The target is an acylphosphatase from Glaciihabitans tibetensis. Its binding site combines a helical face, carrying both aromatic and polar side chains, with a glycine-rich loop and a second loop that presents a tryptophan.

Target sequence: MAKNPRREETIRVIRKHAVVRGQVQGSGFRYYTQTEAIRRGLRGYVRDSADGSIEVEVEGDDTTVEDLIDWLKVGPTWAKVEKVEVAERLPSGRPGFHIL

Starting binder, a helical miniprotein of 86 residues: MSEAEKLFKKIMANPKKKAEYEELVKEMKEEAKKKKPSHGDIFEYMAKHRFKNAVGMLEDIAKNPKIDKKARKLAKRFLKFLKKNQ

Folding the sequences together gives this model.
């Protein structure tokens, strides 16, 4: 038996807080993120911040959350993503992915 | 079925409206070529997701003075086209 049943049968739910920096506001980024997060079954929110960055919190399956974080590093056509700063958060369990 | 998806299907089912949509997309893609490519064309993304969030994406572009004037004008034309066909 090569499998680890506990690992494969247990969905590890994590939550990450990401700050997307660059020329990113006004590029459709929030809507792009919401669409992609919902498609991937993730929960959380995205909003424009006063400092010009975009704040994203994303919660769900650990691999899927990590994939979305990597996806944020590129952005849509008119965005210039310069960096994505990531921190851990405790899962909240709140449903949906909202634009705030 | 979302309102956005209904609009997408309505446009795609009418050859004249579909042609008008394809012209708008062509013009927007020409403006997008002036920028570094991303995860793919935002207009391909809008079609793939059957216009989910398309209005919001276009409004962001239309209102952003850091985006060139022609691209903003095209985004406004696209919004008008979508509104006309709702």
């Amino acid at each position: 038996m090569a499998k680890n049943p506990r690992r494969e049968e247990t969905i590890r739910v994590i939550r990450k807080h990401a700050v997307v920096r660059g020329q990113v506001q006004g590029s459709g980024f929030r809507y792009y993120t919401q669409t992609e997060a919902i498609r991937r079954g993730l929960r959380g929110y995205v909003r424009d911040s006063a400092d010009g960055s975009i704040e994203v919190e994303v919660e769900g399956d650990d691999t899927t959350v990590e994939d979305l974080i990597d996806w944020l590093k590129v952005g849509p056509t008119w965005a210039k993503v310069e960096k994505v700063e990531v921190a851990e958060r405790l899962p909240s369990g709140r449903p949906g992915f909202h634009i705030l | 079925m979302s309102e956005a998806e209904k609009l997408f299907k309505k446009i795609m089912a009418n050859p004249k409206k579909k042609a008008e949509y394809e012209e708008l997309v062509k013009e927007m893609k020409e403006e997008a070529k002036k920028k570094k490519p991303s995860h793919g064309d935002i207009f391909e993304y809008m079609a793939k997701h059957r216009f989910k969030n398309a209005v919001g994406m276009l409004e962001d572009i239309a209102k952003n003075p850091k985006i060139d004037k022609k691209a903003r004008k095209l985004a406004k034309r696209f919004l008008k086209f979508l509104k006309k066909n709702q």

All structures here are computed rather than measured, as is every verdict on whether a change helps, hurts or preserves binding.

At the start, binder M28, A32, K35, F43, I61, I67 and A71 gather around target W78. The binder's third and fourth helices cover target Y31, Y32 and T35, while its D60 and N64 meet the target's glycine-rich loop around G26. Each mutant is made from the working design, meaning the best binder so far.

The first mutant is G56L, at a fourth-helix glycine that only grazes target Y31. The change is predicted to be damaging. No reliable binding pose emerges, possibly because there is too little room for leucine beside the tyrosine.

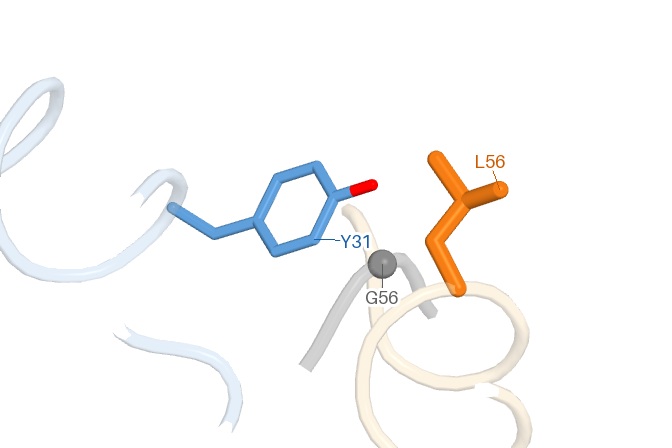
G56L is shown near target Y31, with the old residue in gray, the new one in orange and the target's in blue. The close-ups each come from a single predicted structure, whose polar contacts are dashed; the description keeps to bonds found in a majority of the models.

Next, H39Q, I42S, H49N and N53D come together. Binder H39 contacts target W71 and V74, I42 contacts target T77, and H49 rests on target T35. Binder N53 lies against target Y31 and hydrogen bonds to its backbone and to target Q34 and T35. The set is predicted to be advantageous and becomes the working design. The binder shifts, putting Q39 against target V74 and S42 against target Y32. Binder N49 has no lasting partner, D53 keeps only the packing, and K36 gains hydrogen bonds to the target backbone at V74 and G75. No single change can take the credit.

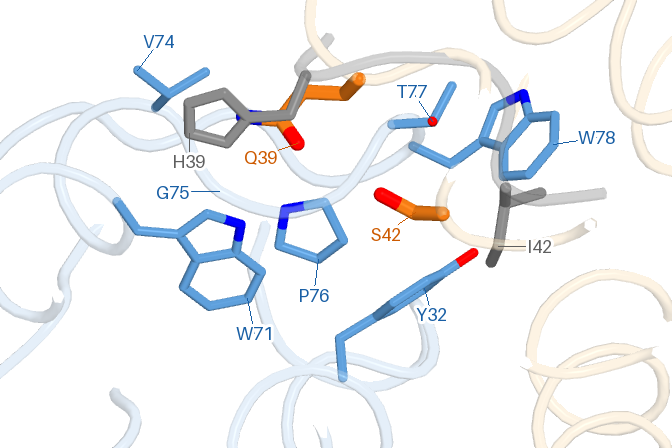
H39Q and I42S are shown with target Y32, W71 and V74 through W78.

Q39K replaces the new glutamine, which rests on target V74. This is predicted to be damaging. The lysine finds no steady partner, and binder K36 and R50 lose contacts with target G75 and T35, respectively. A long, charged side chain may fit poorly here.

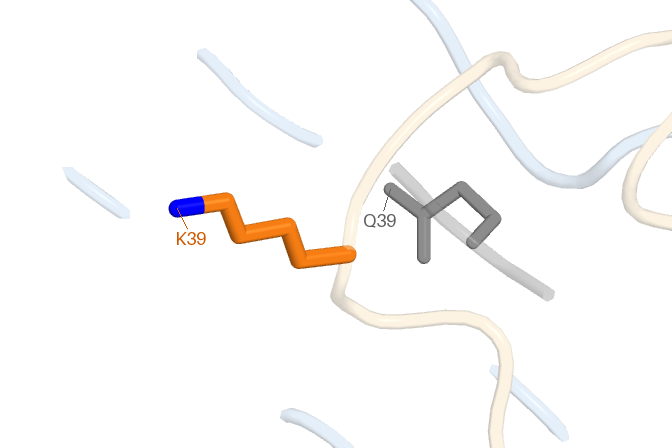
Q39K is shown with the old binder overlaid on the new pose.

S42Q lengthens the serine lying against target Y32. It is predicted to be tolerated, with no clear gain, so serine stays. Glutamine keeps that contact, reaches target P76 and hydrogen bonds to the backbone of target T77. Perhaps the cost of ordering a flexible side chain offsets these additions.

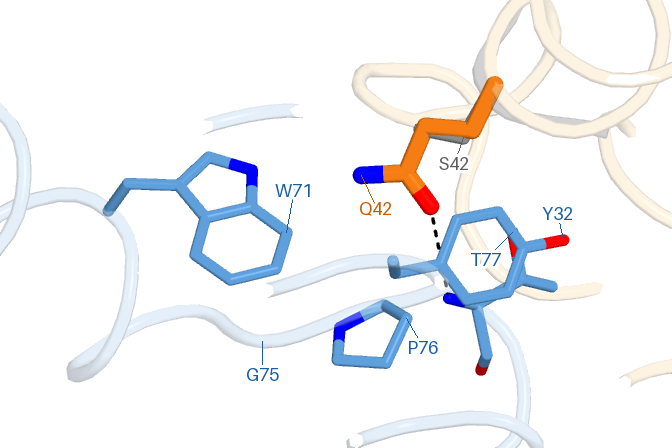
S42Q is shown with target residues including Y32, P76 and T77.

D60H alters the aspartate that sits against target G26. The prediction is that it is severely damaging, and no dependable pose remains. The target's glycine-rich loop and nearby R30 probably suit a small acid better than a bulkier, mostly neutral ring.

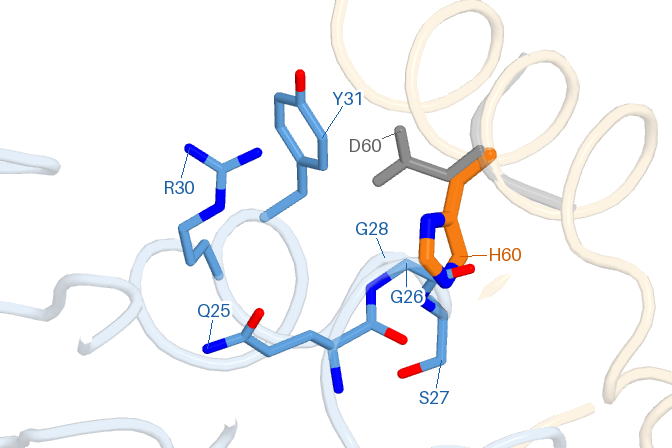
D60H is overlaid on the earlier pose near target G26, G28 and R30.

Another mutant combines Y45E, R50D, G56M and I67H. Binder Y45 leans on target T35 and R39, and R50 hydrogen bonds to target Q34 while touching T35. Binder G56 skims target Y31, and I67 touches target S27 and W78. Together the changes are predicted to be highly damaging, and the binder cannot be placed with confidence. Lost nonpolar packing and crowding at position 56 are both plausible causes, but they cannot be separated.

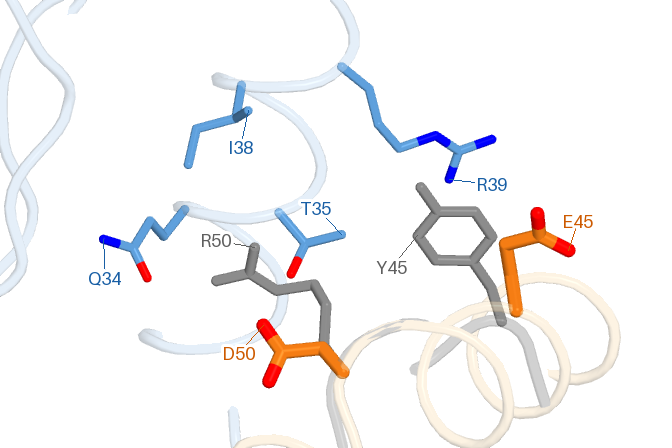
R50D and Y45E are overlaid on the earlier pose beside target Q34, T35, I38 and R39.

A71Y puts a tyrosine in the fifth helix, where alanine touches target W78. A strongly damaging effect is predicted, with no trustworthy pose. The tryptophan already has several binder side chains around it, so another ring probably does not fit.

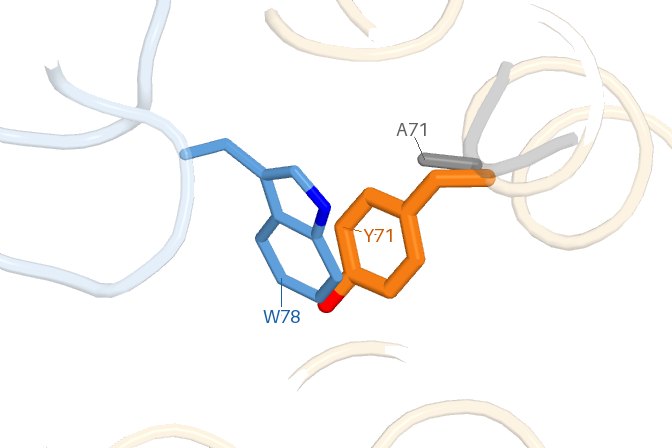
A71Y is overlaid on the earlier pose next to target W78.

A54M changes a fourth-helix alanine that has no consistent contact with the target. It is predicted to be highly advantageous and is carried forward. Methionine makes no steady target contact either. However, the backbone of binder A32 now hydrogen bonds to target T77, and binder K35 takes over from K36 on that loop, bonding to the target backbone at V74 and P76. The effect looks indirect, perhaps arising from altered packing between the binder's own helices.

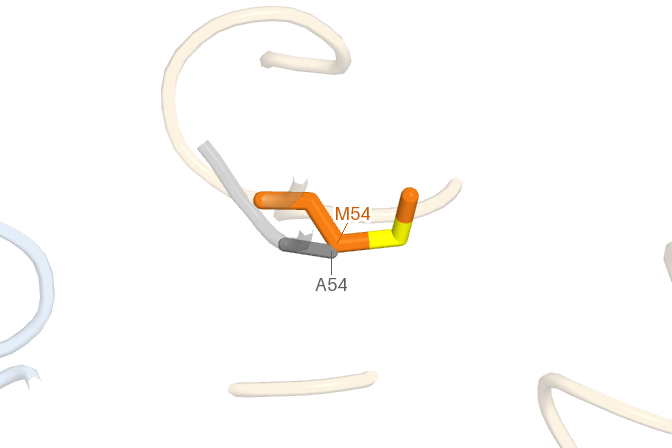
A54M is shown with no target residue close enough to draw.

D41N neutralizes a third-helix aspartate that just brushes target R39. This one is predicted to be damaging. Asparagine has no lasting target contact. The contacts explain little, though opposite charges can attract without close packing, and that attraction may be what is lost.

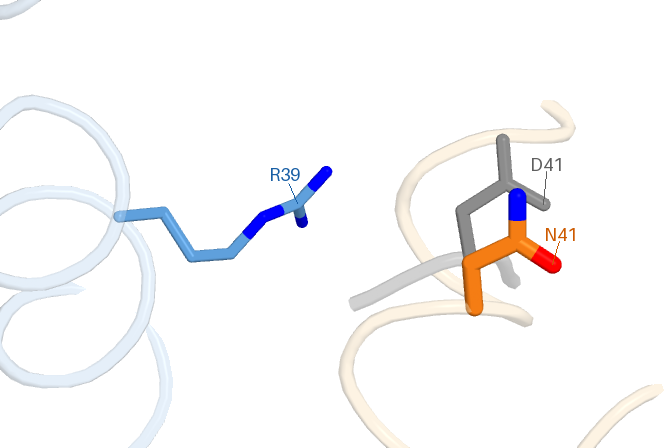
D41N is shown with target R39.

E31D shortens a second-helix glutamate on the fringe of target T77 and W78. The change is predicted to be tolerated, leaving the working design as it is. Aspartate hydrogen bonds to target W78, and binder N64, K66 and I67 gain contacts. Meanwhile binder Q39 loses target W71 and binder M57 loses target W78, so gains and losses may cancel.

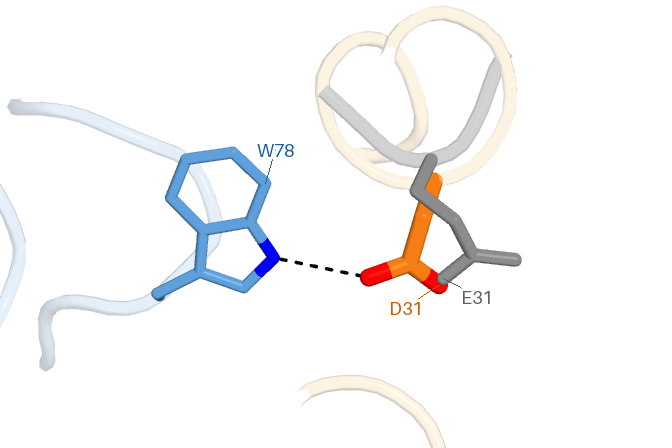
E31D is shown beside target W78.

S38H replaces a third-helix serine in marginal contact with target E36. It is predicted to be damaging. Histidine gains no steady partner, binder A32 comes off target W78, and binder K36 replaces K35 in bonding to the backbone of target V74 and P76. The larger residue seems to undo part of the arrangement that came with A54M.

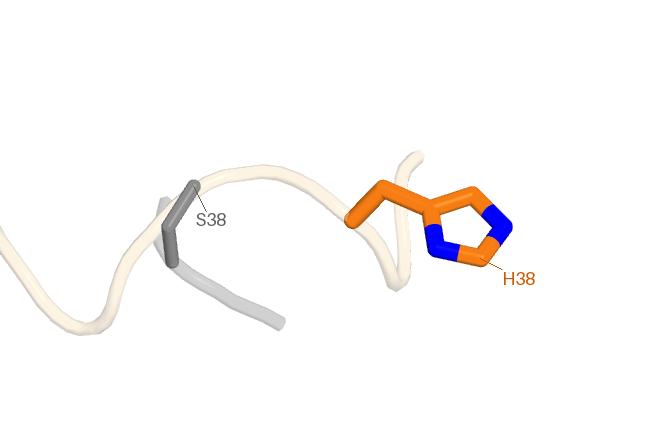
S38H is shown with the old binder overlaid on the new pose.

Q39V, F43V, D53V and I61D are then made together. Binder Q39 by now hydrogen bonds with target Y32, W71 and G75, while F43 lightly touches target Y32. Binder D53 rests on target Y31, and I61 on target W78. The combination is predicted to be very damaging and yields no reliable pose. Placing a charge against the tryptophan is one suspect, and removing glutamine's polar group is another.

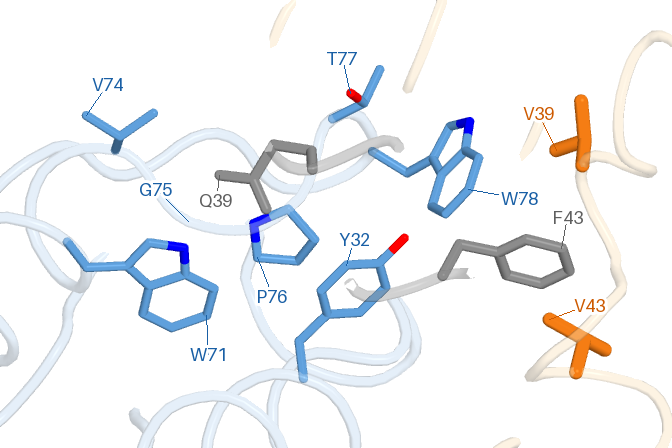
Q39V and F43V are overlaid on the earlier pose with target Y32, W71 and V74 through W78.

A32G removes the methyl group of an alanine that touches target W78 and bonds through its backbone to target T77. The predicted effect is severely damaging. The backbone bond survives, but the tryptophan contact goes, and binder K35 again yields to K36 on the target loop. The methyl probably helps seat this region, and glycine may also loosen the second helix.

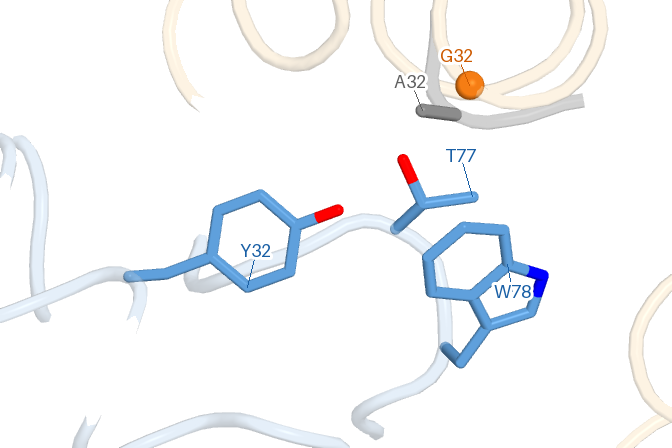
A32G is shown with target Y32, T77 and W78.

N64D swaps amide for acid at a loop residue that hydrogen bonds to the backbone of target G26. It is predicted to be strongly damaging, leaving no credible pose. Asparagine's side chain can donate a hydrogen bond to a backbone carbonyl and aspartate's normally cannot, which may explain the difference.

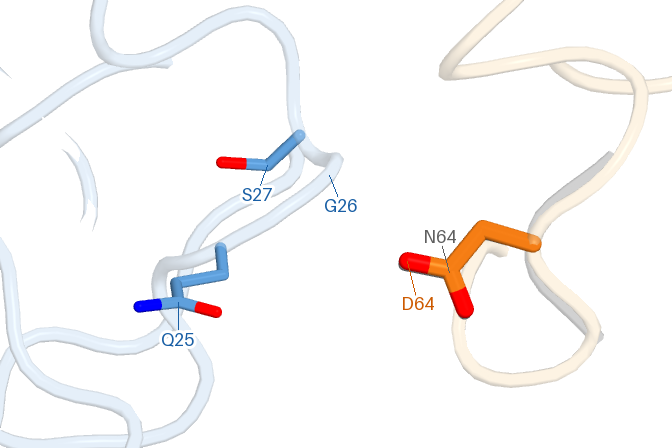
N64D is shown beside target Q25, G26 and S27.

R50Y replaces a loop arginine that hydrogen bonds to target Q34. Tyrosine is predicted to be tolerated, with binding about level, and arginine is kept. The ring settles on target I38 instead, apparently trading a polar contact for a nonpolar one of similar worth.

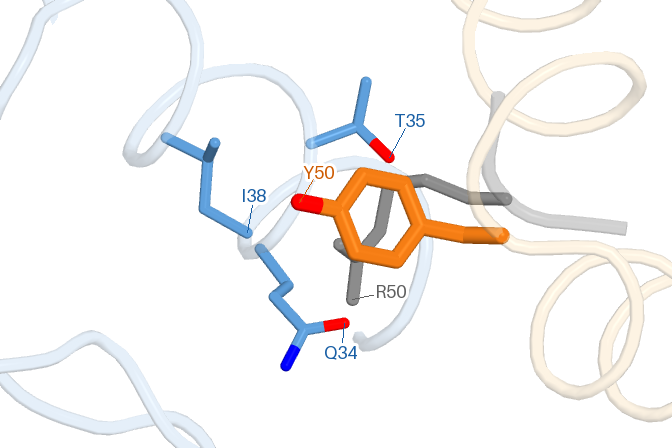
R50Y is shown with target Q34, T35 and I38.

The next mutant carries Q39L, S42F, M46A and D53P. Binder Q39 bonds with target Y32, W71 and G75, and S42 touches target Y32 while bonding to target E36 and R39. Binder M46 covers target Y31, Y32 and T35, and D53 lies on target Y31. Prediction marks the set as highly damaging, with no dependable pose. Lost hydrogen bonds, lost methionine packing and a proline within a helix could each contribute.

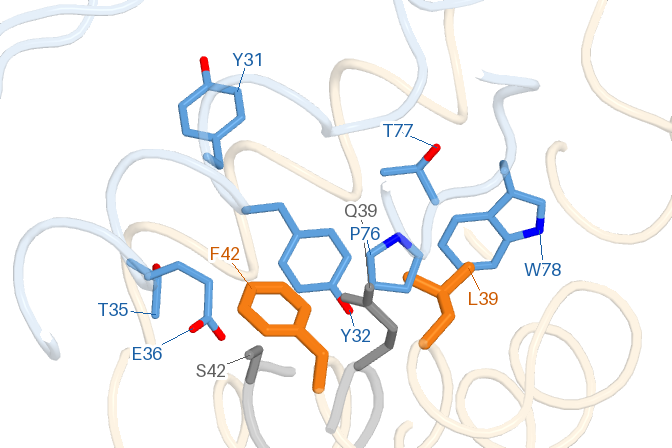
Q39L and S42F are shown with target residues including Y32, E36 and T77.

K35R changes the loop lysine that lies along target V74, P76 and T77 and hydrogen bonds to the target backbone at V74, P76 and A79. It is predicted to be severely damaging. Arginine retains only packing against target T77, and binder Q39 loses target W71. Lysine's compact ammonium group likely fits among the backbone carbonyls in a way that arginine's broad, flat tip cannot, despite the shared charge.

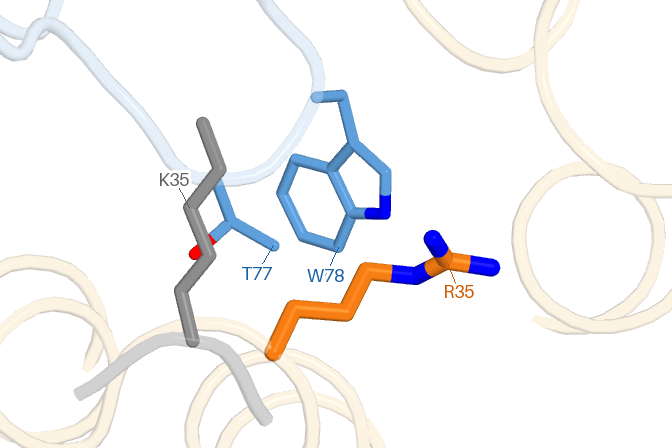
K35R is shown near target T77 and W78, with the old binder overlaid on the new pose.

I61T puts threonine where a fourth-helix isoleucine meets target W78. A very damaging result is predicted, and the binder has no reliable placement. The tryptophan seems to need a sizeable nonpolar partner here, which also fits the earlier mutant containing I61D.

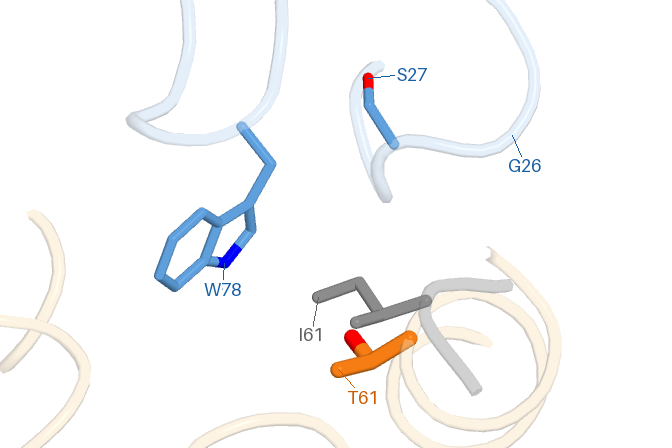
I61T is shown with target G26, S27 and W78.

D53N returns the starting asparagine to a position where aspartate rests on target Y31. It is predicted to be highly advantageous and joins the working design. Asparagine keeps the packing and recovers hydrogen bonds to target Q34, T35 and the Y31 backbone, although binder Q39 and S42 give up some contact. Its ability to donate hydrogen bonds is the likely reason. The earlier set containing N53D may therefore have improved in spite of that change.

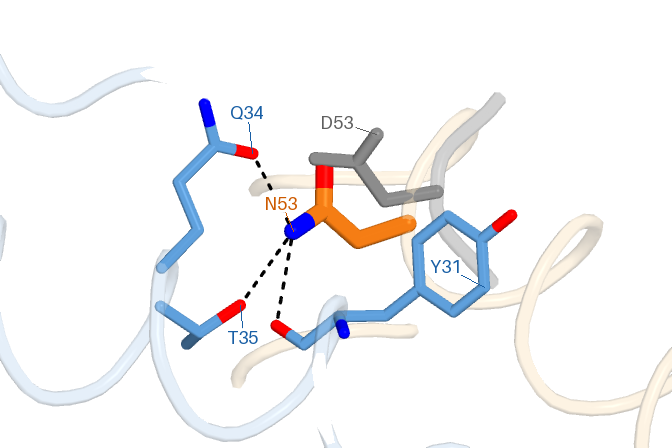
D53N is shown with target Y31, Q34 and T35.

That mutant is the best design overall. It differs from the start by H39Q, I42S, H49N and A54M, and is predicted to bind far better, with a confidently modelled interface.

Final binder sequence: MSEAEKLFKKIMANPKKKAEYEELVKEMKEEAKKKKPSQGDSFEYMAKNRFKNMVGMLEDIAKNPKIDKKARKLAKRFLKFLKKNQ

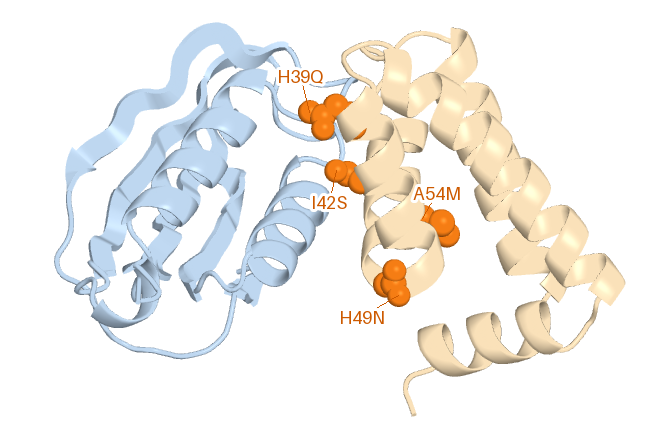
The whole final complex is shown with the target pale blue, the binder pale orange and side chains that differ from the start as orange spheres.

For this target, the predictions favor a snug nonpolar pocket around its W78, built from binder M28, A32, M57, I61, I67 and A71. Size appears to matter in both directions, with alanine preferred at 32 and 71 and isoleucine at 61. They also favor specific polar partners for the target's exposed backbone: lysine at binder 35 for the tryptophan's loop, aspartate at 60 and asparagine at 64 for the glycine-rich loop, and asparagine at 53 for the helix. Binder D60 also forms a salt bridge with target R30.

Binder Y45 and M46 cover the target helix, supported by neutral polar residues at 39 and 42. Away from the main contacts, the predictions prefer serine at 38, aspartate at 41 and methionine at 54, while binder positions 31, 42 and 50 allow some variation. They disfavor bulk at 38, 56 or 71, smaller side chains at 32 or 61, acids in place of the asparagines at 53 and 64, lysine at 39, and arginine at 35.